A lysine stands among tyrosines and other oily side chains on a face of the phage baseplate upper protein from the Bacillus subtilis group, offering a binder both a charged tip and a hydrocarbon stem.

The target sequence, which may be one domain of the protein: MIYNNASLAFEVTSRTKTNIKTAIQFSTQDIDTARLLFSLTKDGVPLPLSAVTGKLVMFTADGSRFIRSVEITDKVEGVAQYVLSAEEIRHSGDVQAELYLYYANKQALSIHKFSFTIDKALIDTDIVPLAEYYVDDCQ

The starting minibinder, 69 residues long: SPLITRDEFRELMIEVIRRYSQRMERARRRRARAGSSEEAEEAYEAVIEQIDEEMDEAMEELLDRLEPQ

Folding the sequences together gives this model.
Amino acid sequence: MIYNNASLAFEVTSRTKTNIKTAIQFSTQDIDTARLLFSLTKDGVPLPLSAVTGKLVMFTADGSRFIRSVEITDKVEGVAQYVLSAEEIRHSGDVQAELYLYYANKQALSIHKFSFTIDKALIDTDIVPLAEYYVDDCQ
Amino acid sequence: SPLITRDEFRELMIEVIRRYSQRMERARRRRARAGSSEEAEEAYEAVIEQIDEEMDEAMEELLDRLEPQ
């Protein structure tokens, strides 16, 4: 699988909440290939992600809302990831995201806010006729 | 249930994640102290799965209560 990777780096602190406006741009055509890669550091070194619960909340421009689990891909180097689903990628516009990480070994939680965009591909500009039925994306 | 703001949602999400993750950690520590057996491992995995399901339900409830932006 060839991914469209976008990397973000977060320095974990007990006090500071980040809010990063990124230049990350995906396409509505990046079906199952739009990958967010999160690199976590503390005091400038990789933060081991043993016993970490990660949740990603996404608010899309059209008001849709998603909560998803984040995969830990490298515990030692502090890397986690999320690949946007087909359900999520079709919501073009600005996405406001919040990454929640709970570190059970330290009984600590960090919240990392960021944003990215999903650009509507030209082929998807004809979706307006389908708007006559709204599909709620929360179960 | 009354609608909640984005700030209230974030505070409640913190509480949900902390509470359920602490339950998972306690189960993990109990398992580490238990003897080595297939039955003990299967019981542990069932407890973790149940806690994860409860956490997912709690988070979905919060999302349903979040006011429109």
């Amino acid at each position: 699988m060839i991914y469209n990777n976008a990397s973000l780096a977060f320095e974990v602190t007990s006090r500071t909440k980040t809010n990063i406006k990124t230049a990350i741009q995906f396409s509505t055509q990046d079906i199952d290939t739009a990958r967010l890669l999160f690199s976590l550091t503390k005091d400038g070194v990789p933060l081991p992600l043993s016993a970490v619960t990660g949740k990603l909340v996404m608010f899309t421009a059209d008001g849709s809302r998603f909560i998803r689990s984040v995969e830990i891909t490298d515990k030692v180097e502090g890397v986690a990831q999320y690949v946007l689903s087909a359900e999520e990628i079709r919501h073009s516009g600005d996405v406001q995201a919040e990454l929640y990480l709970y570190y059970a070994n330290k009984q600590a939680l960090s919240i990392h806010k960021f944003s990215f965009t999903i650009d509507k591909a030209l082929i998807d500009t004809d979706i307006v006729p389908l708007a006559e039925y709204y599909v709620d994306d929360c179960q | 249930s009354p609608l909640i703001t984005r700030d209230e949602f974030r505070e409640l999400m913190i509480e949900v994640i902390r509470r359920y993750s602490q339950r998972m950690e306690r189960a993990r520590r109990r398992r580490a102290r238990a003897g080595s057996s297939e039955e003990a491992e299967e019981a542990y995995e069932a407890v973790i799965e149940q806690i994860d399901e409860e956490m997912d339900e709690a988070m979905e409830e919060l999302l349903d209560r979040l006011e429109p932006q």

That lysine is the target's Lys55. The binder's first helix lies across strands bearing Lys55, Tyr100 and Tyr102, while its second helix and closing loop run past the target's Ile67 and Arg65. All structures and binding effects here are computed, and experiments would be needed to confirm them. Each round makes replacements in the template, the best design so far.

## Round 1

Do S21A, Q22S and L63K leave the binder's affinity intact?

Result: No, predicted affinity drops sharply, and the template stays. No reliable bound arrangement emerges. In the template, Ser21 hydrogen-bonds to target Thr53, Gln22 grazes target Tyr102, and Leu63 rests against target Arg65 and Ile67. A positive lysine beside Arg65 is a plausible culprit, but it is not tested alone.

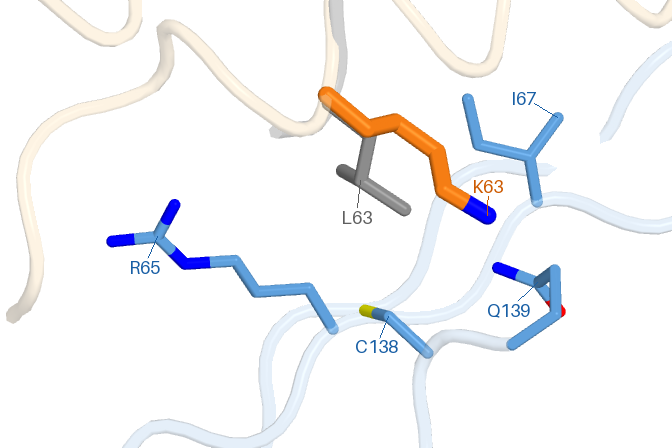
L63K is shown with the variant laid onto the template's pose, the old side chain gray, the new one orange, and target residues including Arg65 and Ile67 blue. Each close-up shows one of several predicted models, with close polar atoms joined by dashes; the text follows the consensus of the predictions, so the two can differ.

## Round 2

Is I17M expected to enhance or reduce affinity?

Result: It is expected to enhance it, and I17M enters the template. In the first helix, Ile17 contacts the target's Lys55, Tyr100, Tyr102 and Leu109. Methionine trades Tyr102 for Thr53 and keeps the rest. Its flexible, unbranched chain may follow this surface more closely, and it generally suits a helix better.

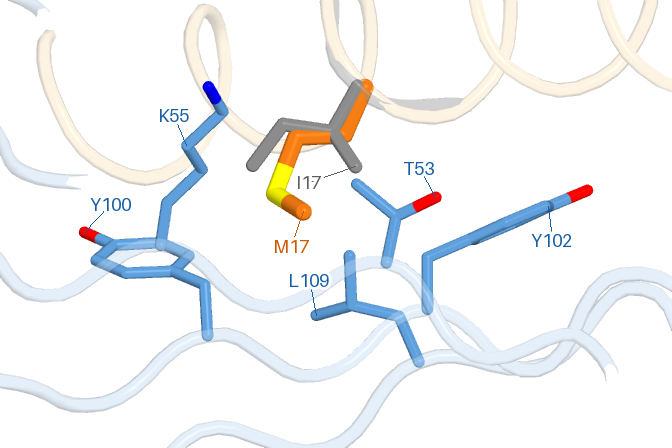
I17M is shown among target Thr53, Lys55, Tyr100, Tyr102 and Leu109.

## Round 3

Do R10K, S21N and E60D weaken binding?

Result: Yes, predicted binding is far weaker, and the template is kept. Binder Arg10 forms a salt bridge with target Glu98, whereas lysine leans on target Ile111 instead. Asn21 stays against target Tyr102 and hydrogen-bonds to Thr53, and position 60 has no lasting contact either way. The lost salt bridge may matter most, perhaps because it needs arginine's reach.

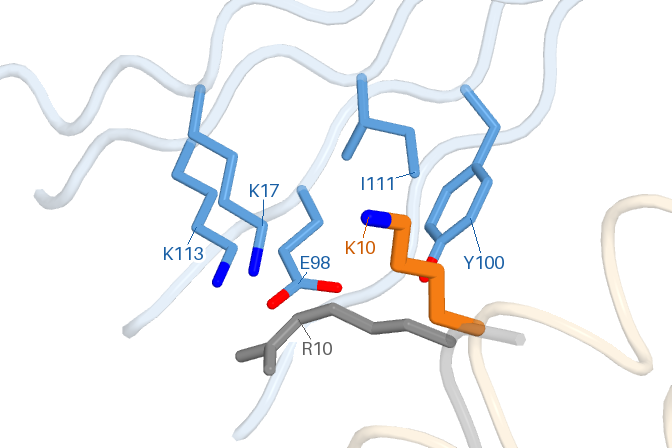
R10K is shown with target Glu98, Tyr100, Ile111 and Lys113.

## Round 4

Are R28K and M59Y a favorable change for binding the target?

Result: No, they are predicted to be unfavorable and are dropped. Lys28 loses arginine's faint touch on target Ala51. In the second helix, Tyr59 meets target Lys55 and Ile67 as methionine does. Binder Phe9 also reaches Ile67, but binder Asp56 loses its salt bridge to Lys55, suggesting that the bulky ring may disturb the lysine's surroundings.

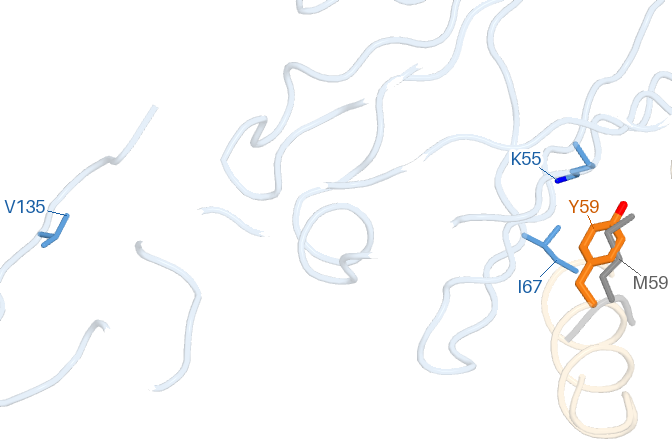
M59Y is shown beside target Lys55, Ile67 and Val135.

## Round 5

Would the M13G variant outcompete the template for the target?

Result: No, it is predicted to lose by a wide margin, so Met13 stays. This first-helix methionine lies against target Ile67 and Tyr100, while glycine holds no steady contact. The binder shifts, its Arg10 no longer pressing on target Lys113 nor its Met59 on Lys55. Glycine probably leaves a cavity and may also loosen the helix.

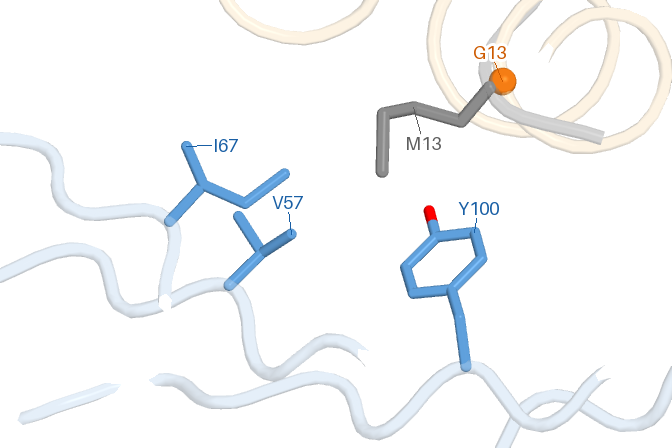
M13G is shown with target Val57, Ile67 and Tyr100.

## Round 6

Do R6M and M13F leave affinity unchanged?

Result: No, predicted affinity actually increases, and both join the template. Met6 rests on target Phe59 just as arginine does. Phe13 keeps target Ile67 and Tyr100 and extends to Lys55 and Val57. The ring plausibly fills this oily patch better, although its share of the gain cannot be separated from that of Met6.

Nearby, binder Ile14 gains target Tyr100, and binder Gln22 hydrogen-bonds to Tyr102. The binder's Phe9, Arg10 and Met17 ease away from Val57, Lys113 and Leu109, respectively.

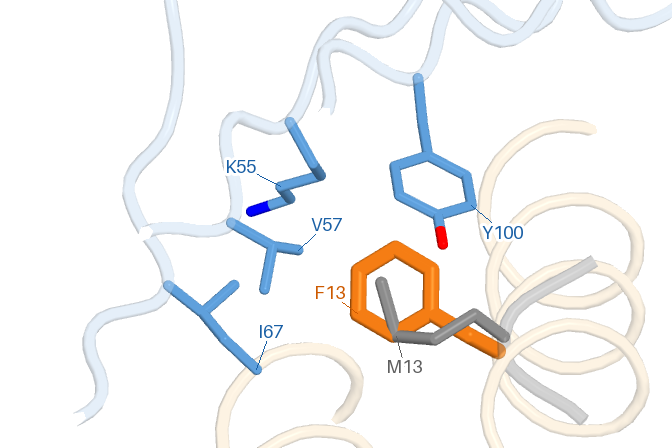
M13F is shown among target Lys55, Val57, Ile67 and Tyr100.

## Round 7

Are I14Y, M24L and D56Q expected to raise or lower affinity?

Result: They are expected to lower it, and none is kept. Tyr14 retains target Leu109 but swaps Tyr100 and Ile111 for Tyr102, and Leu24 loses a light touch on target Thr53. Gln56 exchanges the salt bridge with target Lys55 for a hydrogen bond to the backbone of Ile67. Binder Asp52 also loses its bridge to Lys55, and Gln22 its hydrogen bond. New packing by the binder's Arg10 and Met17 apparently cannot offset the lost charge pairing or a poorer fit at position 14.

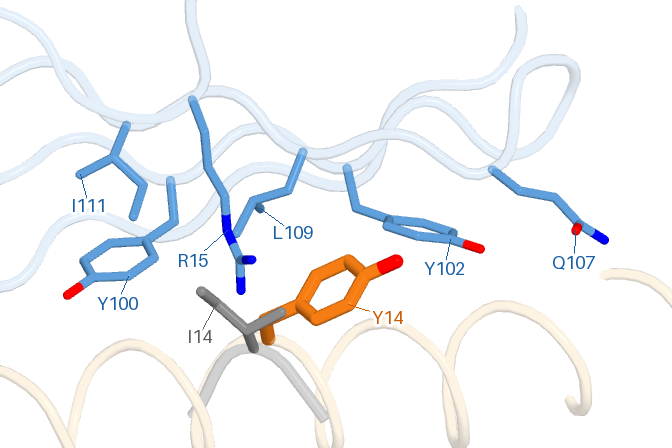
I14Y is shown near target Tyr100, Tyr102, Leu109 and Ile111.

## Round 8

Do Q22R and E25D weaken binding?

Result: No, modelled binding looks about the same, and the template stands. Arg22 preserves glutamine's hydrogen bond to target Tyr102, and Asp25, like glutamate, sits against target Ala104. Binder Met17 adds contacts with target Gly54, Leu101 and Tyr102, without evident benefit.

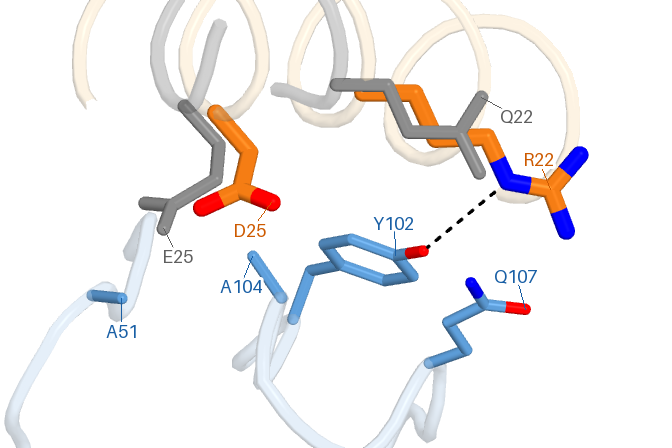
E25D and Q22R are shown with target Ala51, Tyr102, Ala104 and Gln107.

## Round 9

Is the combination of R10S, R18T and E25H favorable for binding?

Result: No, it is predicted to be highly unfavorable and is set aside. The binder docks differently, without the Arg10 salt bridge to target Glu98 or the Arg18 contact with target Tyr102. Ser10 hydrogen-bonds to target Ser14, and Thr18 brushes target Val45. His25 leaves target Ala104 for Pro46, Val76 and Glu77, hydrogen-bonding to the last. Shortening both arginines may remove anchors that position the first helix.

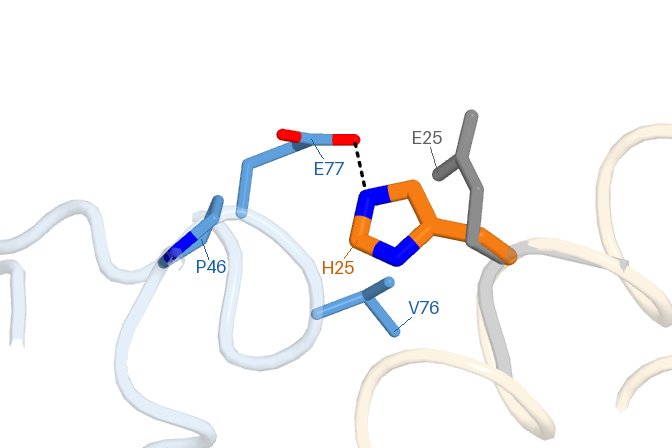
E25H is shown by target Pro46, Val76 and Glu77, with the template laid onto the variant's pose.

## Round 10

Would a variant with R10Y, R18F and L63E outcompete the template?

Result: No, it is expected to lose heavily, and the template remains. The variant cannot be placed with confidence, so only the old contacts offer clues. Tyrosine cannot reproduce the salt bridge to target Glu98, phenylalanine changes the side chain meeting target Tyr102, and glutamate brings charge to where leucine touches target Arg65 and Ile67. Any of these could contribute.

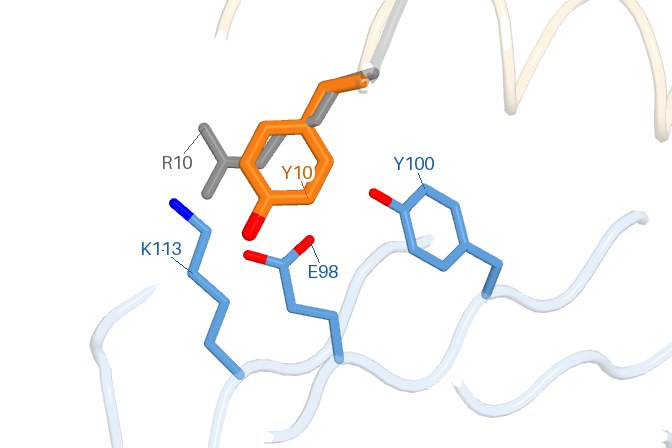
R10Y is shown by target Glu98, Tyr100 and Lys113, with the variant laid onto the template's pose.

## Round 11

Do F9Q, E25R and R28E leave affinity intact?

Result: No, computed affinity falls steeply, and all are discarded. In the template, Phe9 and Arg28 only skim target Tyr100 and Ala51, respectively, while Glu25 meets Ala104. The variant binds in another orientation, with Gln9 hydrogen-bonded to target Gln107. Arg25 contacts target Pro46 and Val76 and forms a salt bridge with Glu77, whose negative charge also lies near binder Glu28. The modest old contacts do not explain so large a loss.

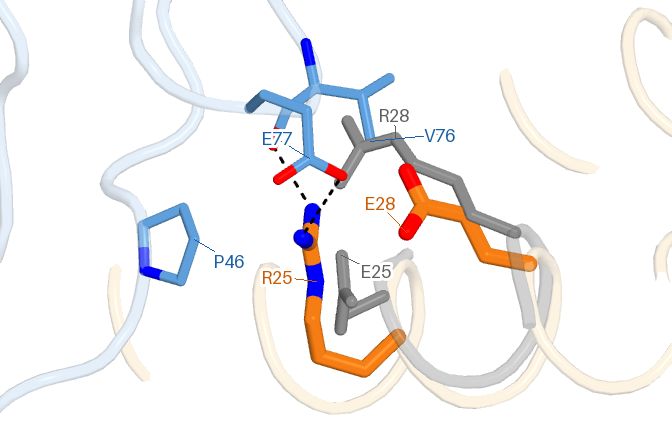
E25R and R28E are shown by target Pro46, Val76 and Glu77, with the template laid onto the variant's pose.

## Round 12

Is M59L expected to enhance or reduce affinity?

Result: It is expected to do neither, so the template keeps Met59. Leucine holds target Lys55 but lets go of Ile67. Binder Ile14 also parts from target Tyr100, and binder Gln22 loses its hydrogen bond to Tyr102. The interface seems to tolerate these adjustments.

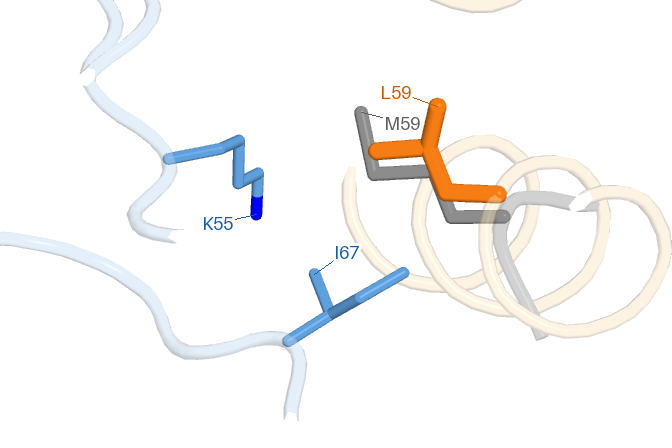
M59L is shown beside target Lys55 and Ile67.

## Round 13

Do E25R and E67Y weaken binding?

Result: Yes, they greatly weaken predicted binding, and neither is adopted. No dependable complex is found. In the template, Glu25 touches target Ala104, and Glu67 in the closing loop makes a backbone hydrogen bond to target Arg65, which tyrosine could in principle keep. These contacts leave the result unexplained, though E25R also features in the large loss of round 11.

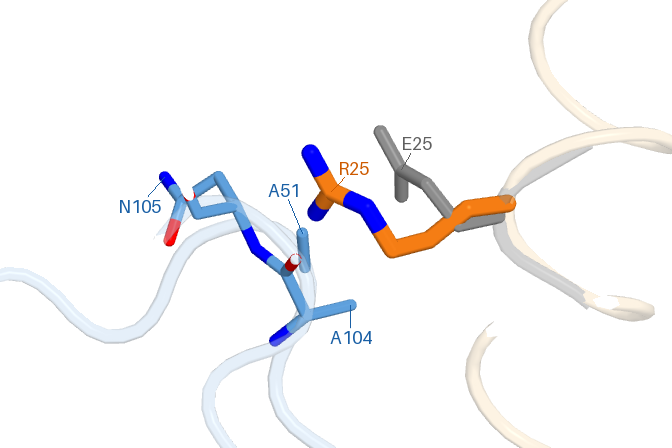
E25R is shown by target Ala51, Ala104 and Asn105, with the variant laid onto the template's pose.

## Round 14

Is F13Q a favorable change for binding the target?

Result: No, it is predicted to be strongly unfavorable, and Phe13 stays. The ring's contacts with target Lys55, Val57, Ile67 and Tyr100 disappear, and the binder settles differently, with Gln13 against target Leu109. Taken with M13G, this suggests that the position needs hydrophobic bulk, which a polar amide cannot supply.

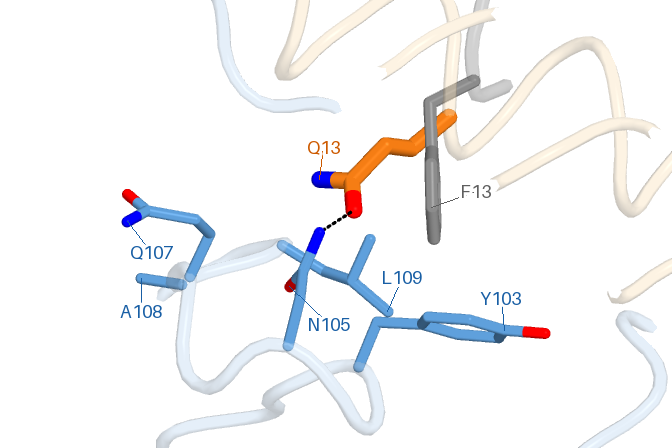
F13Q is shown near target Tyr103, Gln107 and Leu109, with the template laid onto the variant's pose.

## Round 15

Would the E25D variant outcompete the template?

Result: Plausibly not, since they are predicted to be evenly matched, and Glu25 is retained. Either acid lies against target Ala104. As round 8 suggests, a shorter side chain of the same charge seems acceptable here.

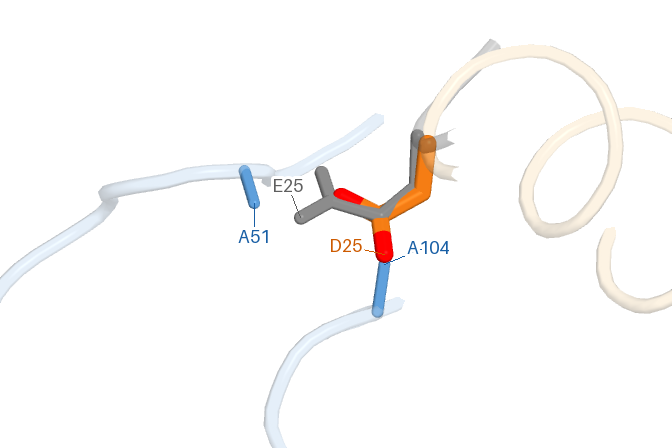
E25D is shown with target Ala51 and Ala104.

## Round 16

Do I14V, S21G and M59L leave affinity unchanged?

Result: No, predicted affinity rises, and all are carried forward. Val14 keeps target Tyr100 and Leu109 but gives up Ile111. Gly21 loses serine's hydrogen bond to target Thr53 and only grazes Tyr102, while Leu59 contacts target Lys55 and Ile67 as methionine does. Binder Arg10 now also presses against Glu98, and binder Gln22 loses its hydrogen bond to Tyr102. Since M59L alone is neutral, the smaller first-helix residues may let the binder seat better, but the contacts do not establish the cause.

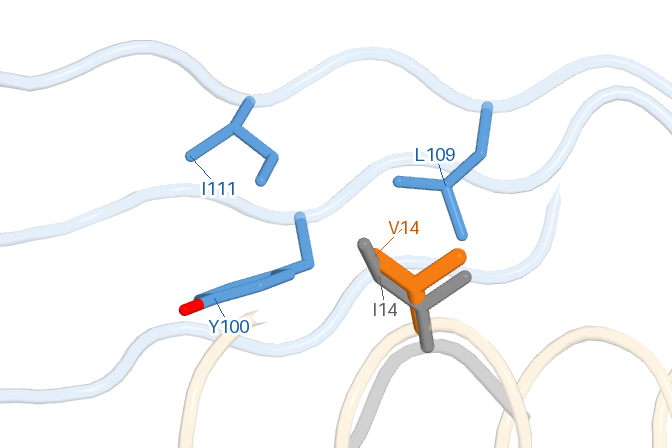
I14V is shown with target Tyr100, Leu109 and Ile111.

## What the target wants

The best design overall comes from round 16. It carries R6M, M13F, I14V, I17M, S21G and M59L, has a confidently modelled interface, and is predicted to bind far better than the start.

Its sequence: SPLITMDEFRELFVEVMRRYGQRMERARRRRARAGSSEEAEEAYEAVIEQIDEEMDEALEELLDRLEPQ

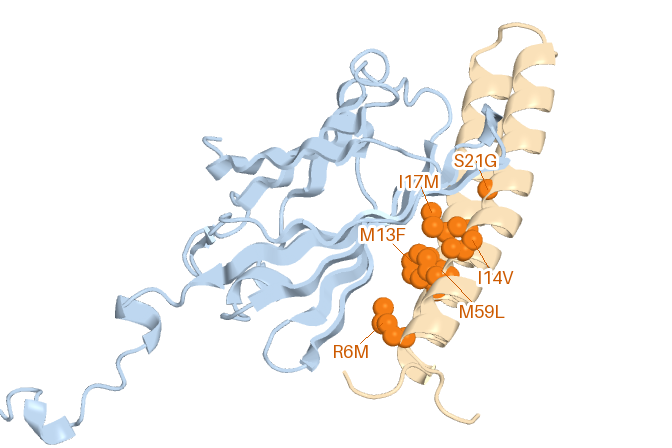
The whole final complex is shown with the target pale blue, the binder pale orange, and side chains that differ from the start as orange spheres.

The predictions favor a hydrophobic center on the binder's first helix, facing target Lys55, Val57, Ile67 and Tyr100. The clearest evidence supports a large nonpolar side chain at position 13, where glycine and glutamine each do great harm, and methionine over isoleucine at 17. Valine at 14, methionine at 6 and glycine at 21 are supported only in combination. On the second helix, methionine or leucine suits position 59, and leucine at 63 covers target Arg65 and Ile67, while the closing loop makes backbone hydrogen bonds to Arg65.

Around this center, the predictions favor keeping binder Arg10 paired with target Glu98, binder Asp52 and Asp56 paired with target Lys55, and binder Arg18 against target Tyr102. Either acid serves at 25. With less certainty, because the replacements come in groups, they argue against removing those salt bridges, placing tyrosine at 14 or 59, putting arginine at 25, or introducing either charge at 63.